A protein surface that mixes charged, aromatic and aliphatic groups poses a double problem: a binder must cover the nonpolar parts while leaving the polar ones with water or a suitable partner. Here that surface is formed by helices and loops of a PadR family transcriptional regulator from Actinomycetes, and the binder is a nanobody. All structures and outcomes described are model predictions, with no experiment behind them.

Target sequence: MTCMTAPVKSSPLGLTVLALLHHRPLHPYGIQQLLKEWGKEQVVNVGQRAGLYRTIERLQTGGLITVRHTERDQQYPERTVYEVTDEGRAVTRQWLEQMLAVPKAEFPVFPAALSNMLMLSPDEVAPILERRRKRLAAQRAELERQNAAAPAGLPRITLIENEYLLAVVGAEERWLQGVLDDLRDGSLTWSPEMLEAFQDAAEPGADASAAHESTETAE

Starting nanobody: EVQLVESGGGLVQPGRSLTLSCAASGFLVDGYLMGWYRQAPGKQRELVAAIIYGAKFYADSVKGRFTISRDNAKNSIYLQMNSLRPEDTALYYCARLHPGNPGGKVVWGQGTQVTVSS

The two are predicted to dock like this:
């Protein structure tokens, strides 16, 4: 995929603004309303109003959108109407293809915490993960309620991102329930001796024979 | 206040045509998934047609006979119903729907009756 001539960095909010403007010119208030009404806040960090305006400014400075005119609308104060440029249309396709095809390295908090979970004892971890599981179950139930409340017959494509969100939350919930079951029956466990042995092997100056010595310690 | 007002229903003979209109206020139709639903007595409300931007969707039972359209200048959507059949008899509702937000609040009109009978 060839990079466009403007050096605007891709972003989920920028993509979404460009997509909305593909269909008609809009002022920033109209963009904000559509973001809310279309539920884009579930998949895009819309942030505060200032963040949306900064995104619009970057798109304009980069030549991806342009001022069409100042519109007078009885529903809104006088405001600038933007429209997508030919370059903006091309960049929208490029960003969409890239974002759909290439996983971006995202470093979420939970896997990072999991990689250090042995610093807490199994007894400490179990109730913590149970609280997380309950929150995930509640999140899944809300997504299911939203699906059940949707008017019948909507084409699947109009709901595809909700389908994805439900799949991801459900998978994490199932994995977490399995971990909790394994903590409960002891098939997933670690001891202060295991933690101490790991720390002894990793300390500067410790030798391999000292790594067999363990002490009972749990966080 | 967001409102939808349907009109154009009536009594027509089988095989005839009818055009339904839905005038929107409080929002611009061009920014939303808009649809026509219908409800026959004793049955559940069902989708007939929907439009978002240039994309149009139809229930199988009406494909080839009904056409949904949007007029942004009049802030309205329309349902052109051709080759009407007795089973098309129903109360027809205009709806503002929310793609990507299935739990979003649907805005319904009060409905317009279409009766297909000889």
């Amino acid at each position: 995929m060839t990079c466009m001539t403007a050096p605007v960095k891709s972003s989920p909010l920028g993509l979404t603004v460009l997509a909305l403007l593909h269909h008609r010119p809009l002022h920033p208030y109209g963009i904000q309303q559509l973001l809310k009404e279309w539920g884009k806040e579930q998949v895009v960090n819309v942030g505060q109003r200032a963040g949306l305006y900064r995104t619009i400014e970057r798109l304009q400075t980069g030549g991806l959108i342009t001022v069409r005119h100042t519109e007078r609308d009885q529903q809104y104060p006088e405001r600038t109407v933007y429209e997508v440029t030919d370059e903006g249309r091309a960049v929208t396709r490029q960003w969409l293809e890239q974002m759909l095809a290439v996983p971006k390295a995202e470093f979420p908090v939970f896997p990072a915490a999991l990689s250090n979970m042995l610093m807490l004892s199994p007894d400490e971890v179990a109730p913590i993960l149970e609280r997380r599981r309950k929150r995930l179950a509640a999140q899944r139930a809300e997504l299911e309620r939203q699906n059940a409340a949707a008017p019948a017959g909507l084409p699947r494509i109009t709901l595809i991102e909700n389908e994805y969100l439900l799949a991801v939350v459900g998978a994490e919930e199932r994995w977490l329930q399995g971990v909790l079951d394994d903590l409960r029956d002891g098939s997933l466990t670690w001891s202060p001796e295991m933690l101490e042995a790991f720390q002894d092997a990793a300390e500067p100056g410790a030798d391999a024979s000292a790594a067999h010595e363990s002490t009972e310690t749990a966080e | 206040e967001v409102q939808l007002v349907e009109s154009g229903g009536g009594l027509v003979q089988p095989g005839r045509s009818l055009t339904l209109s839905c005038a929107a206020s409080g929002f611009l139709v061009d920014g939303y998934l808009m649809g026509w639903y219908r409800q026959a007595p004793g049955k559940q409300r069902e989708l007939v047609a929907a439009i978002i931007y240039g994309a149009k969707f139809y229930a199988d039972s009406v494909k080839g006979r009904f056409t949904i359209s949007r007029d942004n200048a009049k802030n309205s959507i329309y349902l052109q119903m051709n080759s009407l059949r007795p089973e098309d008899t129903a109360l027809y509702y205009c709806a503002r729907l929310h793609p990507g937000n299935p739990g979003g609040k649907v805005v319904w009109g009060q409905g317009t009756q279409v009766t297909v009978s000889s």

Residues are numbered sequentially along each chain, not by an antibody scheme. In the starting design, which is the first lead, CDR1 meets target R24, L34, E37 and W38. CDR2 touches target H23, W38 and P155, while CDR3 reaches from target E37 across to the stretch between Q146 and N162. Each variant makes one substitution in the current lead and is judged against it.

F57L, in CDR2, is predicted to be harmful. Leucine still touches target P155, as phenylalanine does, but may cover the proline ring less well than a flat aromatic face. Elsewhere, binder H98 gains contact with target W38 and binder P99 loses target T158. F57 stays.

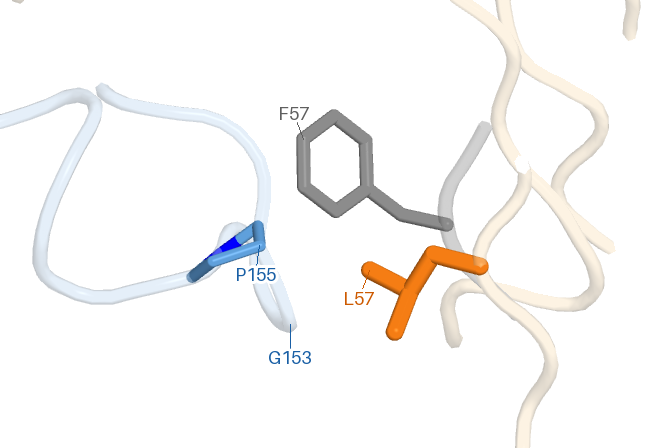
F57L beside target G153 and P155, with the old side chain in gray, the new one in orange and target residues in blue. In every panel, a dashed line is a polar contact in that particular model; the description keeps to bonds found in a majority of the models.

R96Y, in CDR3, underperforms in silico and is dropped. The arginine only grazes target E37, yet with tyrosine the complex cannot be modelled with confidence. Arginine may supply a useful charge or support the loop, but so slight a contact does not settle the cause.

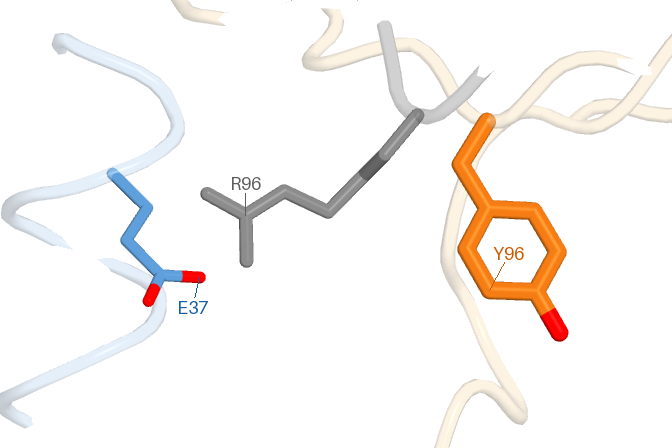
R96Y, shown with target E37.

With G100S, in CDR3, predicted binding is essentially unchanged. Glycine hydrogen-bonds through its backbone to target Q42, whereas serine rests against target W38 and hydrogen-bonds to K40 and E161. The trade appears even, perhaps because polar groups must give up water to pair. The current lead keeps glycine.

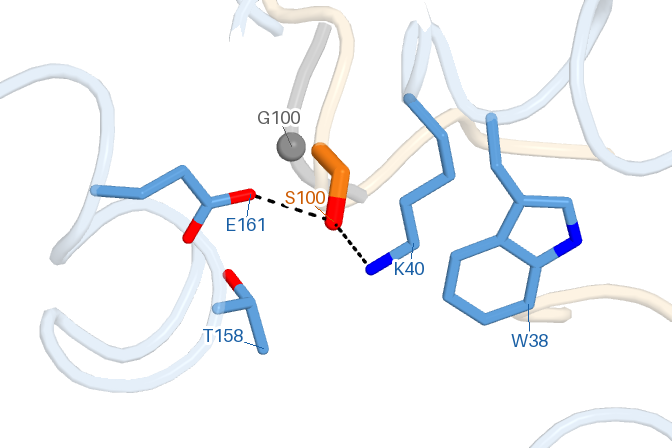
G100S among target W38, K40, T158 and E161.

G31L, in CDR1, brings a large predicted gain. The backbone hydrogen bond to target W38 survives, and the new side chain nestles among target H23, R24, L26 and L34. Leucine probably buries nonpolar surface that glycine leaves uncovered. Other binder residues adjust too: D30 adds a backbone hydrogen bond to target H23 and N101 engages target E37 and W38, although P99 loses target T158. This variant becomes the current lead.

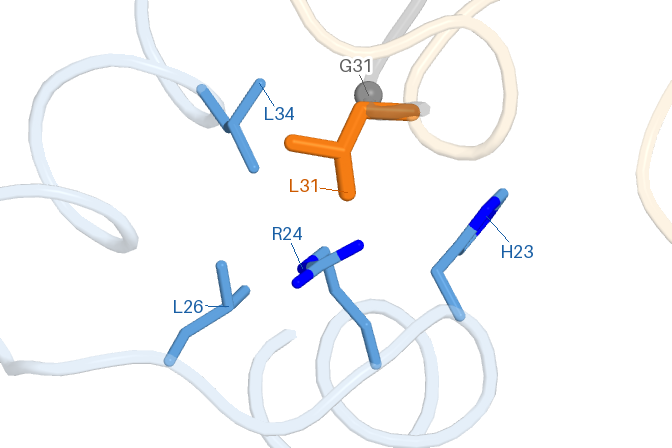
G31L with target H23, R24, L26 and L34.

Y53D, in CDR2, is predicted to be harmless, though no improvement. Tyrosine lies against target H22 and H23 and hydrogen-bonds to H23; aspartate keeps only a hydrogen bond to H23. The ring's contacts therefore seem dispensable, or are offset by what the carboxylate offers. Y53 is retained.

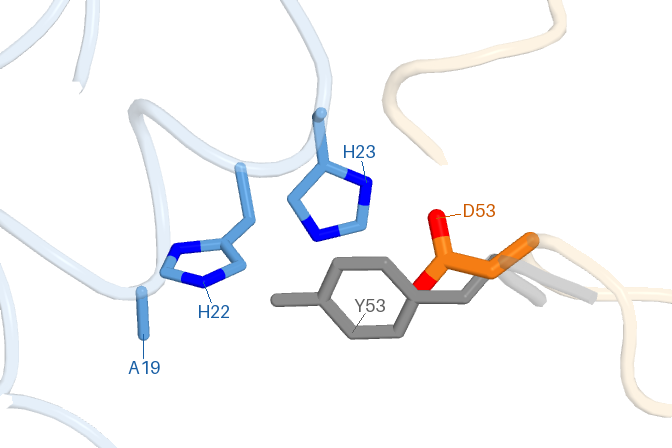
Y53D near target A19, H22 and H23.

L28Y, in CDR1, outperforms the current lead in silico. Both side chains contact target R24, but an aromatic ring may suit arginine better, since it can attract the flat, positively charged guanidinium group. Binder H98 also gains contact with target E37, while binder I52 loses target W38. The current lead now carries Y28 along with L31.

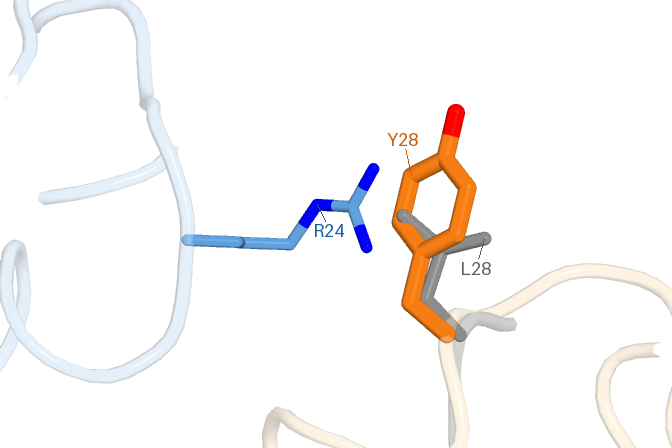
L28Y beside target R24.

Y32W, in CDR1, leaves predicted binding about the same. Tyrosine touches target L34 and E37 and hydrogen-bonds to the latter. Tryptophan touches E37 and W38 without that bond, and binder H98 no longer rests against target E37. The new aromatic contact may balance these losses. The substitution is not adopted.

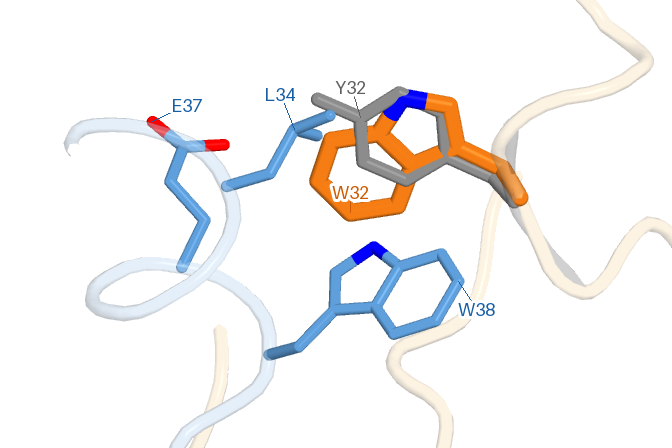
Y32W with target L34, E37 and W38.

D30E, in CDR1, is neutral in silico. Glutamate reproduces aspartate's backbone hydrogen bond to target H23, along with its close contact and salt bridge with target R24. The flexible arginine can apparently pair with an acid of either length. D30 remains.

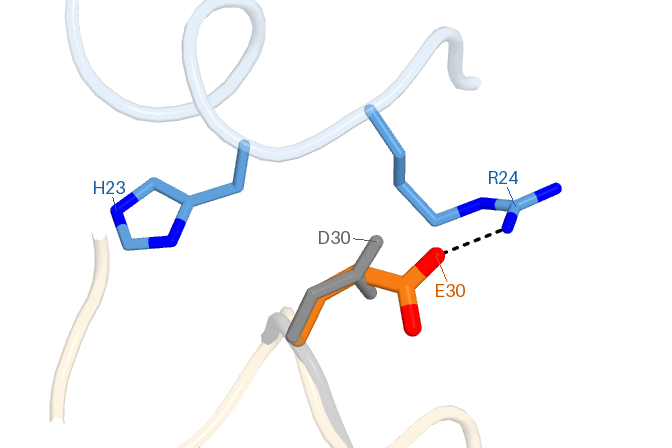
D30E beside target H23 and R24.

The L31W variant is expected to be a much weaker binder. Tryptophan meets the same target residues as leucine, R24, L26 and L34, and keeps the backbone bond to W38. However, binder D30 loses its snug fit against target R24, and binder Y53 parts from target H22. The bulky indole may displace its neighbours, and the current lead keeps leucine.

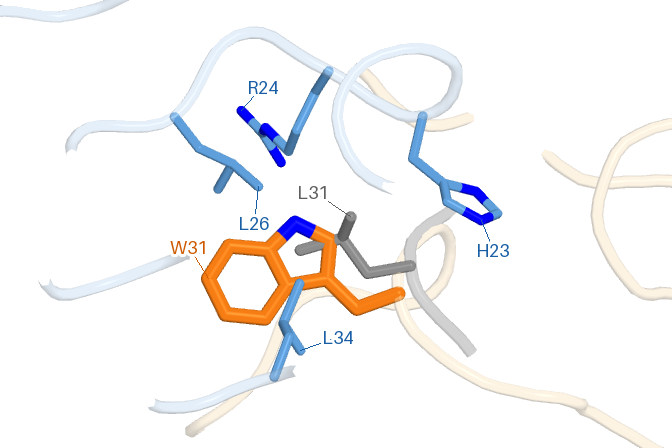
L31W among target H23, R24, L26 and L34.

G100L gives a predicted loss and is set aside. In the current lead, this glycine shares a backbone-to-backbone hydrogen bond with target T158; leucine exchanges it for contacts with target E161 and N162. Since serine was tolerated in an earlier lead, the likely difficulty is a larger, nonpolar side chain in polar surroundings.

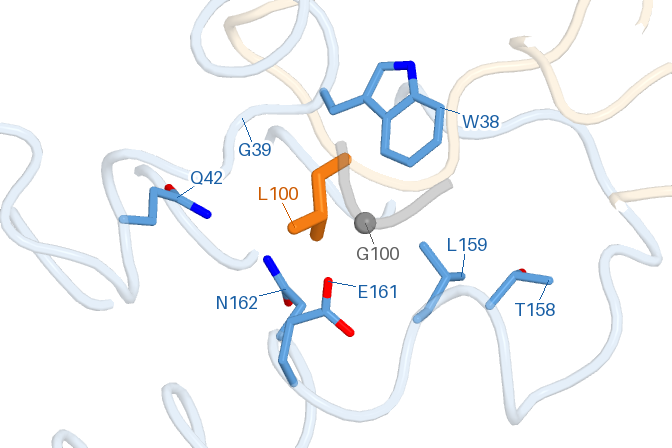
G100L with surrounding target residues, including T158, E161 and N162.

With L31F, predicted binding is reduced. Phenylalanine keeps leucine's partners and also reaches target L20 and H23. As with tryptophan, though, binder D30 sits less closely against target R24 and binder Y53 loses target H22. Touching more of the target seems not to repay the disturbance nearby, and L31 stays.

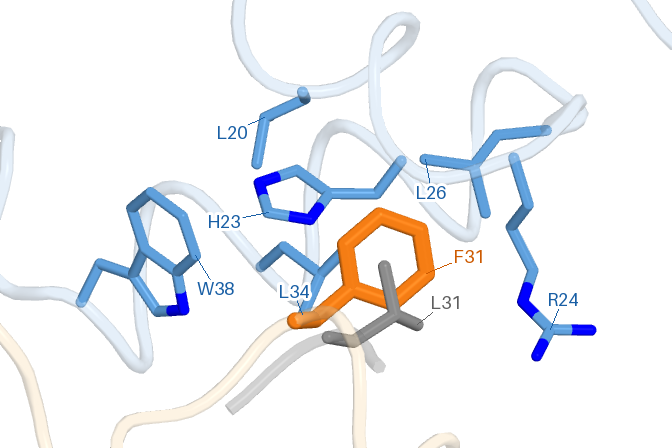
L31F with target L20, H23, R24, L26, L34 and W38.

Y53R underperforms in silico and is not kept. Arginine preserves the contacts with target H22 and H23 but brings a positive charge close to target R89. Repulsion is a plausible cause, consistent with the tolerance of aspartate here. In addition, binder I52 regains target W38, and binder H98 loses some contact with target E37.

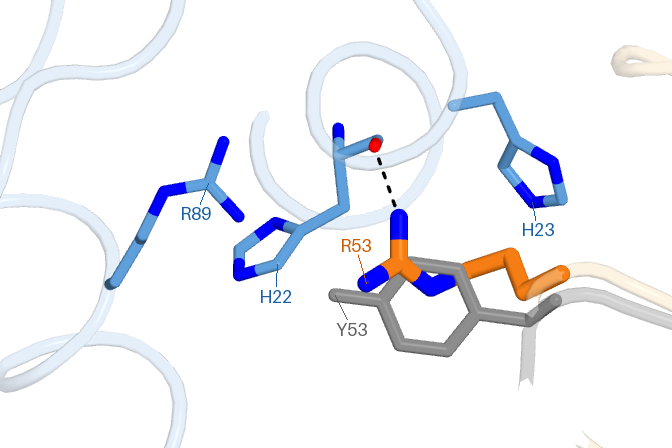
Y53R near target H22, H23 and R89.

D30S is predicted to be harmful. Serine keeps the backbone bond to target H23 but gives up both the salt bridge and the close contact with R24. Farther off, binder I52 gains target W38 and binder L97 loses target L154. Together with the neutral result for glutamate, this suggests that the negative charge matters. Aspartate is kept.

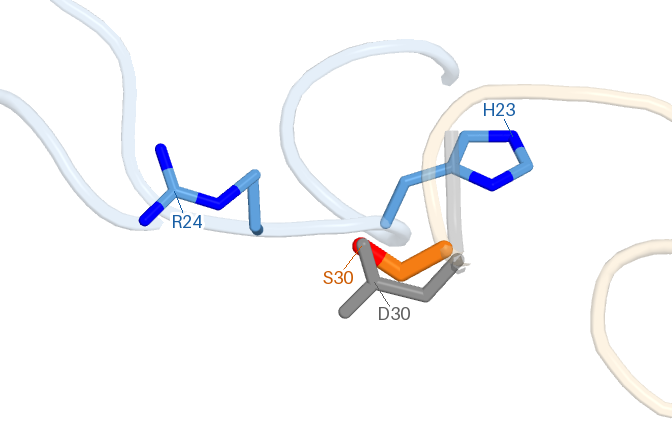
D30S beside target H23 and R24.

P99F, in CDR3, yields a predicted loss. Phenylalanine retains proline's contact with target W38 and adds T158, but neighbouring binder H98 loses both its hydrogen bond and its contact with target E37. Proline, which stays, may hold the loop in a shape that positions H98.

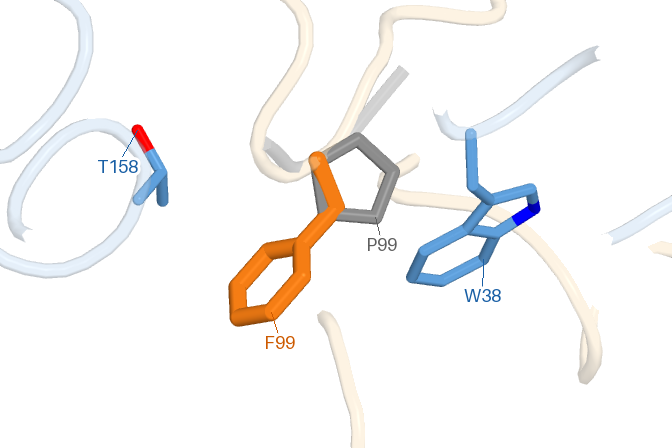
P99F with target W38 and T158.

F57M is expected to make a weaker binder. In the current lead, phenylalanine spans target P155 and I157, whereas methionine reaches only P155. Binder Y53 meanwhile trades contact with target H22 for a hydrogen bond to H23. With leucine and methionine both falling short, the ring's shape appears to matter beyond its hydrophobicity, and F57 is retained.

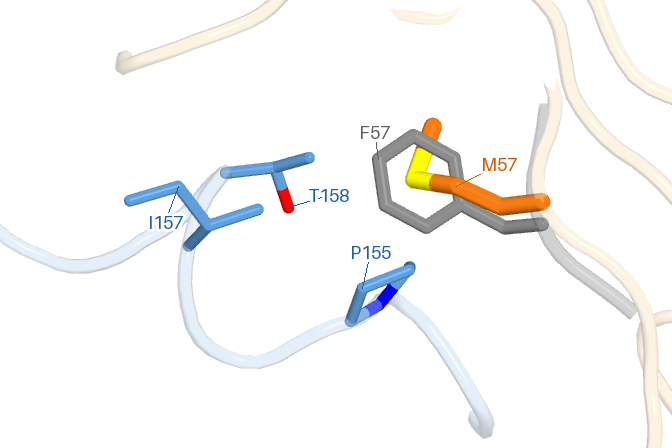
F57M beside target P155, I157 and T158.

L31Y sharply reduces predicted binding and is rejected. Tyrosine keeps leucine's contacts, touches target L20 and hydrogen-bonds to the backbone of target L20 and R24. These contacts do not explain the loss. All three aromatic replacements fare worse than leucine, however, which suggests a limit on size or shape.

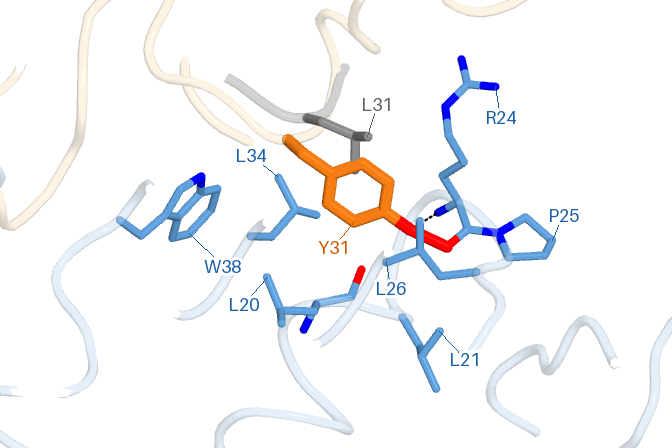
L31Y with surrounding target residues, including L20, R24, L26 and L34.

Y28E underperforms the current lead in silico. Glutamate stays against target R24 and adds a salt bridge to it, but binder D30 loses its close fit to that arginine. A second acid may compete with D30 where an aromatic ring complements it. Y28 stays.

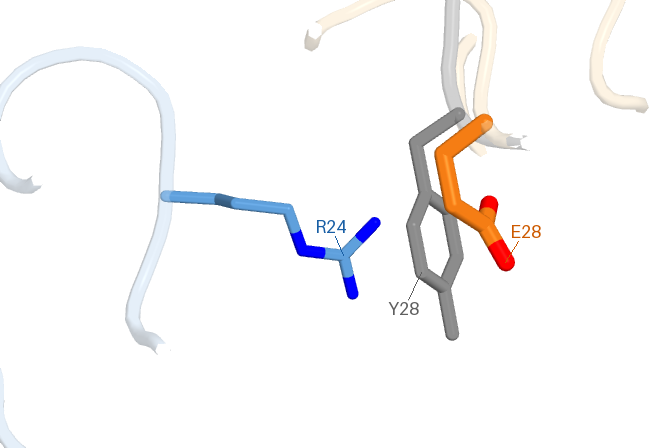
Y28E beside target R24.

The best design overall carries G31L and L28Y. It is expected to be a far stronger binder than the starting nanobody, and its interface is modelled with moderate confidence.

Final sequence: EVQLVESGGGLVQPGRSLTLSCAASGFYVDLYLMGWYRQAPGKQRELVAAIIYGAKFYADSVKGRFTISRDNAKNSIYLQMNSLRPEDTALYYCARLHPGNPGGKVVWGQGTQVTVSS

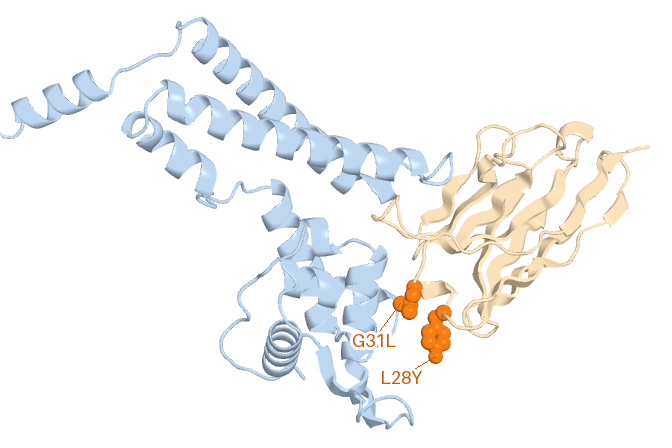
The final complex, with the target in pale blue, the binder in pale orange and the side chains changed by L28Y and G31L as orange spheres.

Against this target, the predictions favor a CDR1 fitted closely around target R24, L26 and L34. Binder position 31 does best with leucine, a medium-sized aliphatic side chain, in preference to glycine or an aromatic ring. Target R24 is best served by a tyrosine at binder position 28 together with an acid, aspartate or glutamate, at 30. Across the interface, the predictions favor phenylalanine at binder position 57 over target P155 and I157, and a CDR3 that keeps R96, P99 and a small residue at 100.

Binder positions 32 and 53 appear more forgiving, accepting tryptophan and aspartate respectively. The predictions disfavor a positive charge near target R89, a second acid in place of binder Y28, and added bulk at binder positions 99 and 100 or beyond leucine at 31, even when the larger side chain touches more of the target.